Client: The target is a Microlunatus protein annotated as polyketide cyclase / dehydrase and lipid transport, possibly just one domain of it: MLLVTASVRADATAAAAWRAVIDWPGQARWIPLTMVRVRTGHATGLGVRVEAFSGLRVGPLRFGLLDRFVVAGWREPDADGGPGEVEVLHLGPGFTGVGTIQVLSVPGGSIIAVTESFLPPGGAVVAPLVRPLLPLLRAGLSFSLRRLARLLSRELA

The starting design is a 63-residue minibinder: MLRNFSQFSLELFEVLIEIAEEELEEYESDPDAKSPPGKGVIVSLKELIEILKEYYDRKKAAA

A model of the two together, with the target as the first chain:
């Protein structure tokens, strides 16, 4: 499997960062070119199913990545600063794998960390073709996390 | 303090495998499963299931 990790420090508390992370439709505010909808009747906890599309619409054509995922692990941050954690299973069609988002309390704020372990369409045979792009994918993930940190800072002010 | 597969509980692996297998059945029954893009998704999902089962089996044997 291919592995991508990134993190960012935010001035917001772990609780505030957690609320932003689990606001699935709100991901559109910090992930570029992305639309997100919740497919289930509930939006928090285990079994939440989410559909995200990231990409461009050019006339009748759509170029992007469709990501359907389900929440398979859920731990809310403790009032005493214990970490929050959500695990998701990516079901495709854009890619398949397991993602983890952690929110950790630190002095003066929080750290938001993302780990993605995934396969492209075609699986392990195709993965070597994608591996040279991992630095670009990490940079894109880091950019999105920095946007999230800025959004959280603006909400504090 | 990033999480990896070796830290997942047996119960988490069981949930992930079950959900992935249900989704695989849906993909395989879709008429688009025969298309090149659909076949690629099915391959990647099958391989994910195999990886999850390998980690589950190793963790179960160590318990």
């Amino acid at each position: 499997m291919l592995l991508v990790t990134a993190s960012v420090r935010a001035d917001a508390t772990a609780a505030a960062a957690w609320r932003a992370v689990i606001d699935w439709p709100g991901q559109a505010r910090w992930i570029p070119l992305t639309m997100v909808r919740v497919r289930t009747g509930h939006a928090t906890g285990l079994g939440v199913r989410v559909e995200a599309f990231s990409g461009l619409r050019v006339g009748p054509l759509r170029f992007g990545l469709l990501d359907r995922f389900v929440v398979a692990g859920w731990r809310e941050p403790d009032a005493d600063g214990g970490p929050g954690e959500v695990e998701v299973l990516h079901l495709g069609p854009g890619f398949t794998g397991v993602g983890t988002i952690q929110v950790l309390s630190v002095p003066g704020g929080s750290i938001i960390a993302v780990t993605e372990s995934f396969l492209p369409p075609g699986g392990a045979v195709v993965a070597p073709l994608v591996r040279p792009l991992l630095p670009l994918l990490r940079a894109g993930l880091s950019f999105s996390l920095r946007r999230l940190a800025r959004l959280l800072s603006r909400e504090l002010a | 303090m990033l999480r990896n597969f070796s830290q997942f509980s047996l119960e988490l692996f069981e949930v992930l495998i079950e959900i992935a297998e249900e989704e695989l059945e849906e993909y395989e029954s879709d008429p688009d499963a025969k298309s090149p893009p659909g076949k690629g998704v099915i391959v990647s999902l099958k391989e994910l299931i195999e990886i999850l089962k390998e980690y589950y089996d190793r963790k179960k044997a160590a318990a």

Where does it sit?

Consultant: Its N-terminal loop and first helix lie across the target's strands, around V70, A72, L89 and V98. Its second helix meets target T96 and the loops carrying P93 and G122. Every structure and outcome here is computed, with nothing measured in a lab.

Client: Is the binder's M1Y variant better, worse or the same as the starting design?

Consultant: Worse, by prediction. The binder's M1 makes a backbone hydrogen bond to target Q102, whereas Y1 lies against target M1, V98 and S117. The pose shifts, and binder F5 and F8 lose contacts there, so the tyrosine may be displacing its own neighbours. The starting design remains the current lead.

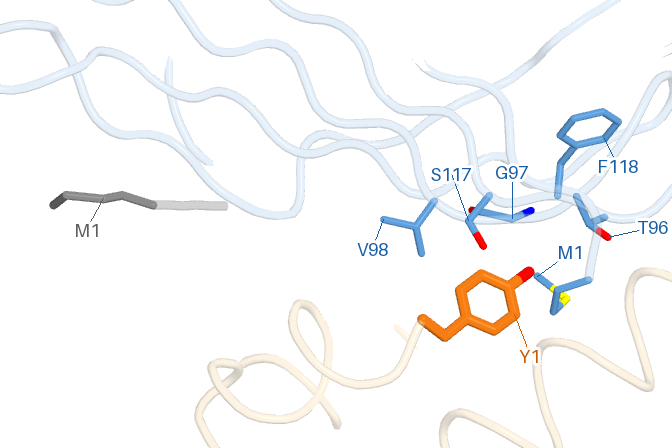
M1Y near target M1, V98 and S117, with the old binder laid onto the new pose, the old side chain gray, the new one orange and target residues blue. Here and below, any dashes link polar atoms that lie close in one sampled model; the text goes by what most predictions agree on, which may be fewer bonds.

Client: Does R3K help or hurt?

Consultant: Neither, in the model. Lysine keeps this loop residue's salt bridges to target E85 and E87 and adds contact with T100. Either positive side chain seems to serve, and the lead is unchanged.

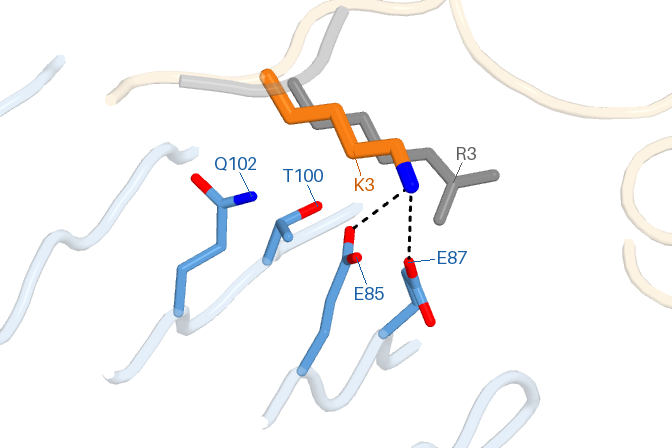
R3K beside target E85, E87, T100 and Q102.

Client: If the current lead acquires R3N+F5E+S44L+L52I, which way does binding move?

Consultant: Sharply downward, most likely, with no reliable pose predicted. The replacements remove R3's charge, put an acid where F5 meets target M1 and V98, and take away S44's hydroxyl beside target T96. L52 only grazes target V98. Several could be harmful, and their effects can't be separated.

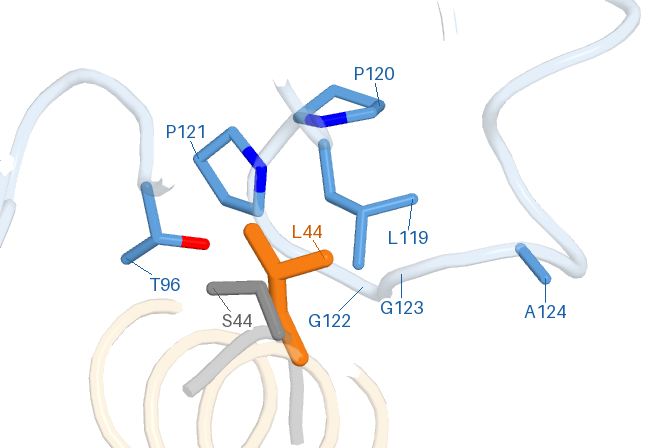
S44L near target T96 and L119 to A124, with the variant laid onto the earlier design's pose.

Client: Would F8Q+L16Q+I19Y+A20V be worth keeping?

Consultant: No, predicted binding declines. Q8 loses the phenylalanine's contact with target V98. On the first helix, Q16 gives up target A72 and hydrogen-bonds to E87, Y19 reaches the backbone of target G47, and V20 rests against target L89. The new hydrogen bonds may not repay the nonpolar contact lost.

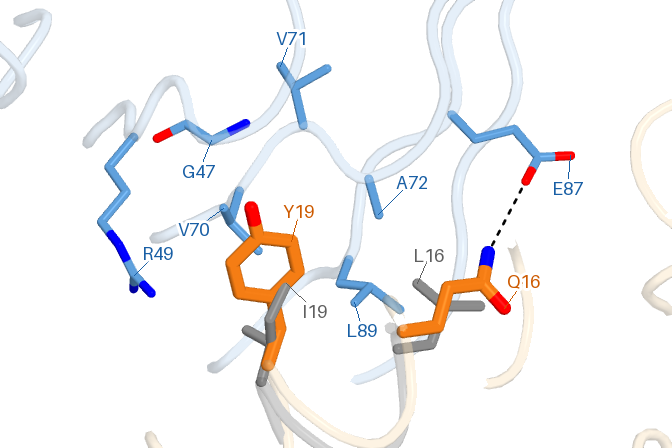
I19Y and L16Q among target G47, V70, A72, E87 and L89.

Client: Is V41T better, worse or the same?

Consultant: Predicted to be better. Threonine is about valine's size and keeps the second helix's contact with target P93, while adding a hydrogen bond to that proline's backbone. This plausibly explains the gain, although binder S44 and L45 lose some contact with target T96. This design becomes the current lead.

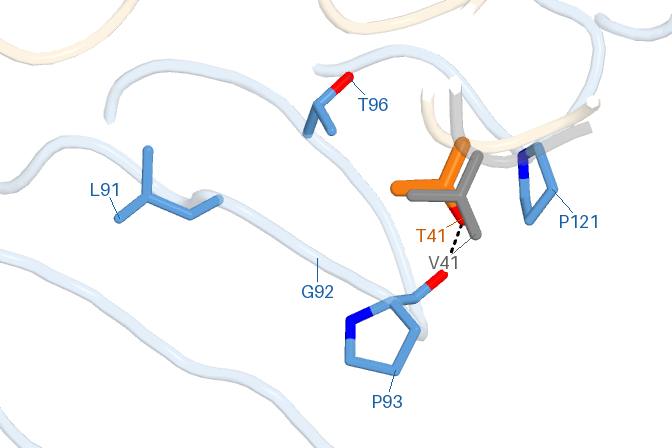
V41T beside target G92, P93 and T96.

Client: Does S44N+E47Y help or hurt?

Consultant: It hurts badly in the prediction, which finds no dependable pose. In the lead, S44 hydrogen-bonds to target T96, while E47 lies against target G123 and hydrogen-bonds to the A124 backbone. Larger side chains may not fit these close polar contacts, but either replacement could be responsible.

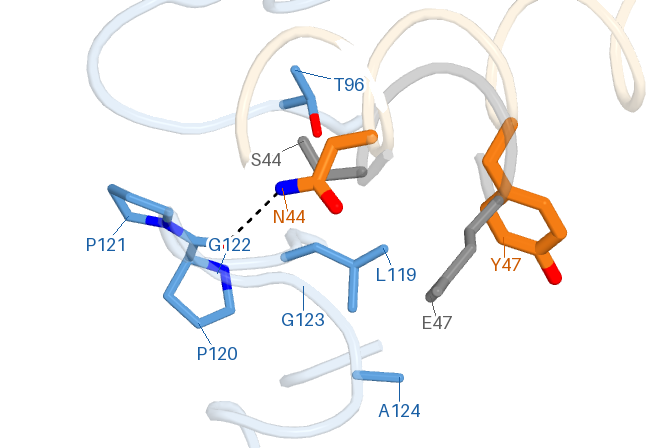
S44N and E47Y near target T96, G123 and A124.

Client: With L2D+P37L, which direction would binding move?

Consultant: Upward, the model suggests. Neither old residue holds a steady contact in the lead. D2 now hydrogen-bonds to target S117, and L37, on the second helix, lies against target P93 and P121, whose rings suit a nonpolar partner. Either or both may contribute, and both join the current lead.

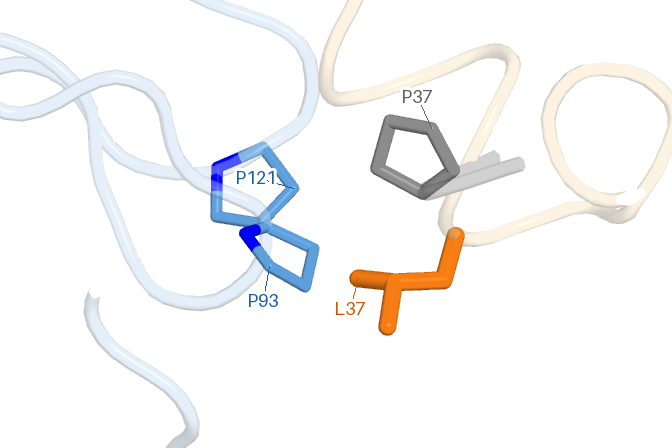
P37L by target P93 and P121, with the old binder laid onto the new pose.

Client: Would I19V be worth adopting?

Consultant: Not especially, as predicted binding hardly changes. Valine still reaches target V70 and L89 from the first helix, so the extra carbon of isoleucine appears dispensable. The lead keeps I19.

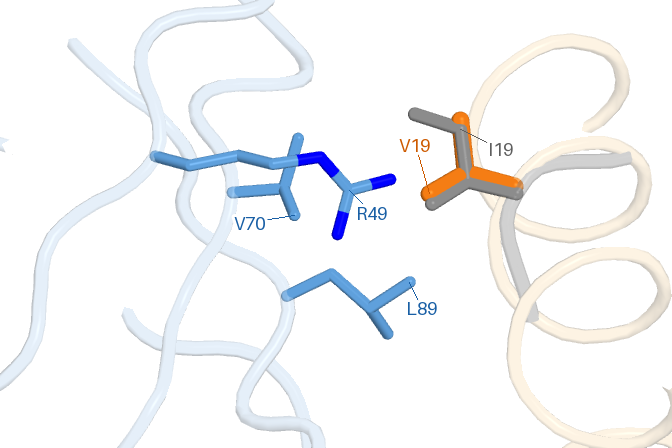
I19V beside target R49, V70 and L89.

Client: Is E47D+L48R better, worse or the same?

Consultant: Far worse computationally, with no convincing pose. Aspartate shortens the side chain that reaches target A124. Arginine puts a charge where L48 nestles against target M1, T96 and G97. Burying a charge is usually costly, though this pair doesn't isolate that effect.

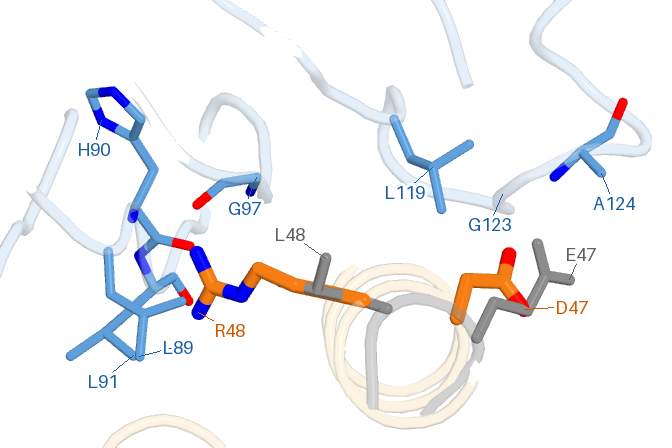
L48R and E47D near target L89, G97 and A124, with the variant laid onto the earlier design's pose.

Client: Does V15I+E47K help or hurt?

Consultant: It is predicted to hurt greatly. I15 loses valine's contact with target A72, and K47 loses the hold on target G123 and A124. The pose shifts, loosening binder F5 and F8. Lysine cannot accept a backbone hydrogen bond as glutamate can, which may matter, but V15I could share the blame.

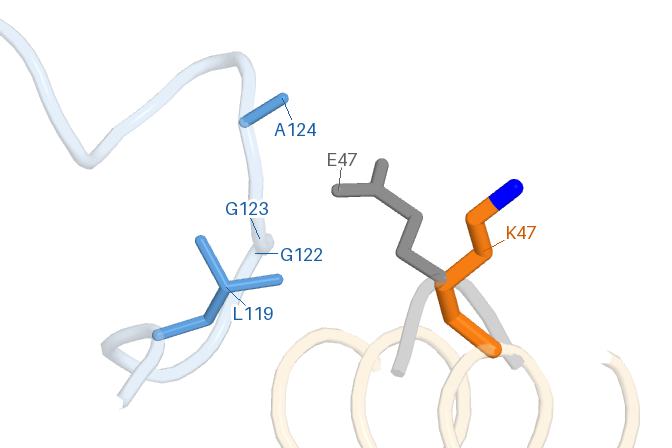
E47K near target G122, G123 and A124.

Client: If the lead takes F5W+F8W+S44I+L48M, where does binding go?

Consultant: Steeply down, by prediction. W5 keeps only target V98, while W8 leaves it for A72. I44 spreads toward target P120 and P121 without serine's hydrogen bond to T96, and M48 trades target M1 and G97 for L89 and L91. The pose shifts, and binder L12 and V15 come off target A72. The added bulk may disrupt the overall fit despite making new contacts.

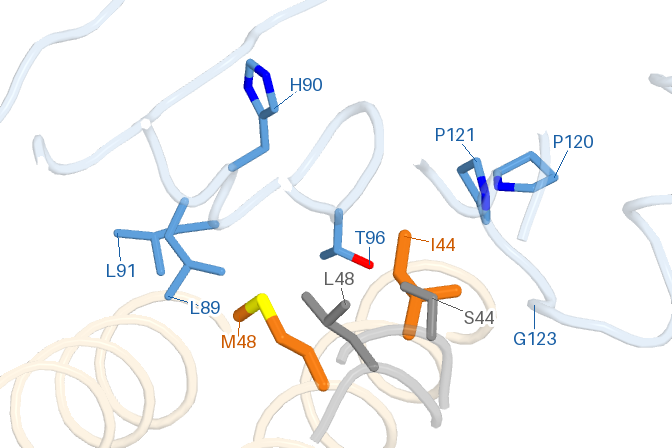
S44I and L48M among target L89, L91, T96, P120 and P121.

Client: Would R3P+N4L+F5I+A20G be worth keeping?

Consultant: Yes, predicted binding improves. Binder R3 has no steady partner in the current lead, whereas P3 touches target L3. L4 exchanges asparagine's hydrogen bond to target T100 for nonpolar contact with V98 and T100, still touching T115. I5 keeps target M1 and V98 but drops S117. G20, like alanine, only brushes target L89, and binder E23 loses its salt bridge to target R49. Better nonpolar coverage of the strands is a plausible reason, though no single replacement can be credited. All four enter the current lead.

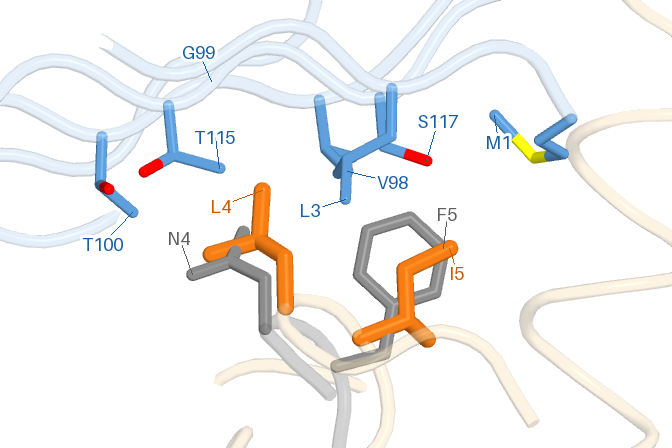
N4L and F5I against target M1, V98, T100 and T115.

Client: Is L4F+L16E+L48F+L52K better, worse or the same?

Consultant: Much worse in the model, with no trustworthy pose. Binder L4 and L48 give way to bulky rings, and an acid replaces L16 in the nonpolar patch of target A72, L89 and V98. K52 adds another charge near V98. Crowding and buried charge are both possible causes.

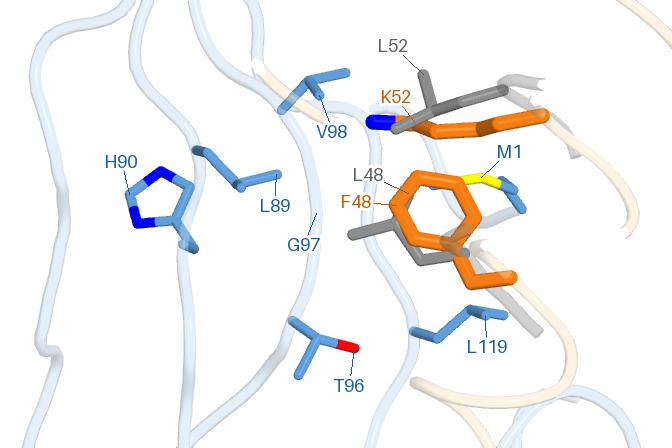
L48F and L52K near target M1, T96 and V98, with the variant laid onto the earlier design's pose.

Client: Does F13L+E23A help or hurt?

Consultant: Neither, as predicted. Binder position 13 has no steady target contact with either side chain. A23 gives up glutamate's salt bridge to target R68 but still touches L91, suggesting that the bridge contributes little. The lead stays.

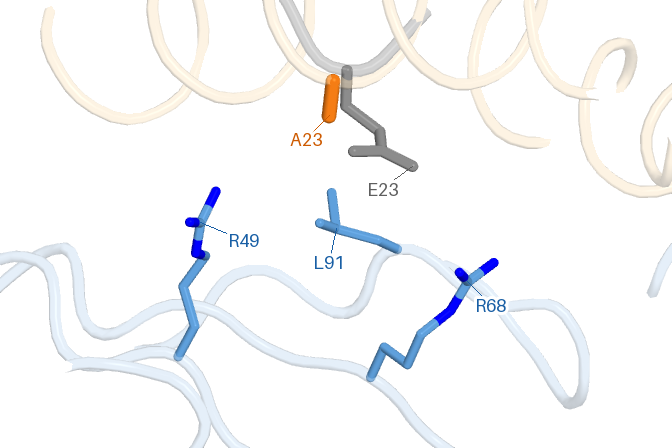
E23A near target R49, R68 and L91.

Client: With L16M+E23A+D30A+G40A, which way would binding move?

Consultant: Probably nowhere, since the prediction stays flat. M16 covers the same target patch as leucine, A23 again drops the salt bridge, and loop position 30 stays clear of the target. A40 keeps glycine's backbone hydrogen bond to target G122 and touches P121, while binder L37 loses P121, perhaps an even exchange. None is carried forward.

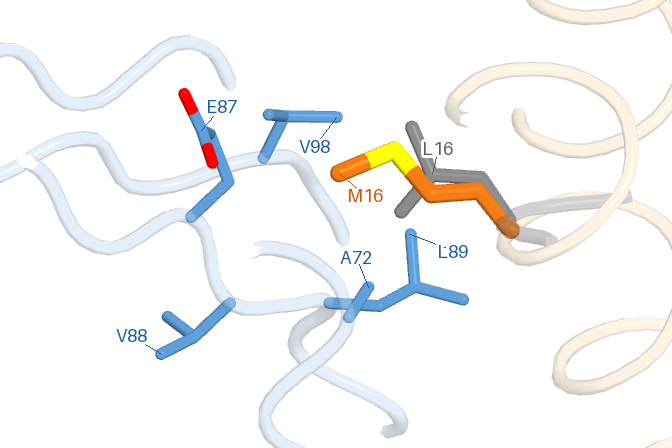
L16M beside target A72, L89 and V98.

Client: Would L16M+E23A alone be worth keeping?

Consultant: Not particularly, because modelled binding is about the same. M16 retains target A72, L89 and V98 and also reaches E87, while A23 keeps target L91 without the R68 bridge. Methionine seems a fair substitute for leucine, being nonpolar and similar in size.

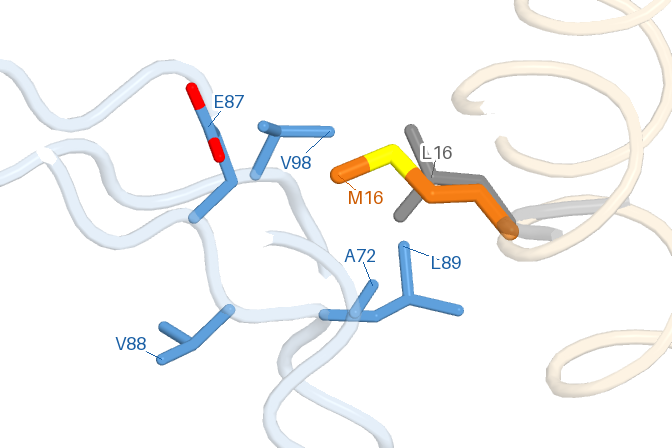
L16M among target A72, E87, L89 and V98.

Client: Is V15T+E22A+E23A+I51A better, worse or the same?

Consultant: The same, by prediction. T15 matches valine's shape and keeps target A72, position 22 has no steady partner, and A23 behaves as before. A51 nearly loses isoleucine's contact with target M1, which suggests that contact is peripheral. The lead is unchanged.

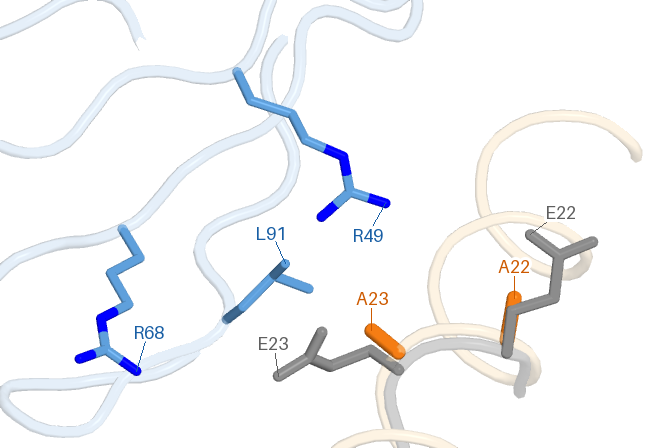
E23A and E22A near target R49, R68 and L91.

Client: Which design is best overall?

Consultant: The one carrying L2D+R3P+N4L+F5I+A20G+P37L+V41T. It is predicted to bind far better than the start, with a confidently modelled interface. Its sequence is: MDPLISQFSLELFEVLIEIGEEELEEYESDPDAKSPLGKGTIVSLKELIEILKEYYDRKKAAA

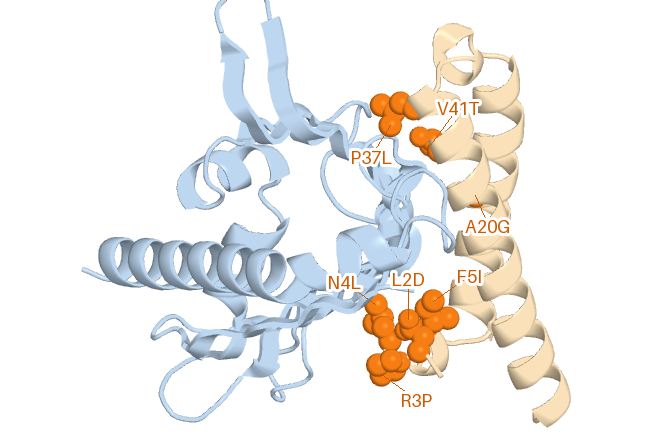
The whole final complex, with the target pale blue, the binder pale orange and side chains that differ from the start as orange spheres.

Client: What does this target want from a binder?

Consultant: The predictions favor moderately sized nonpolar side chains across its strands. Binder L4, I5 and F8 gather around target V98, L12, V15, L16 and I19 cover the patch of A72, L89 and V70, and L48 meets target M1, T96 and G97. Similar shapes are tolerated at 15, 16 and 19, while the salt bridge from binder E23 looks optional.

Around that patch, they favor well-placed hydrogen bonds: binder T41 to the backbone of target P93, which has the clearest support, along with D2 to S117, S44 to T96, E47 to the A124 backbone and G40 to G122. Binder L37 supplies nonpolar contact with the target's prolines.

They disfavor tyrosine at binder position 1, and designs with charges at 5, 16 or 48, bulkier rings at 4, 5, 8 or 48, or replacements of S44 or E47. Apart from the tyrosine, those warnings come from combined replacements, so each one is an inference.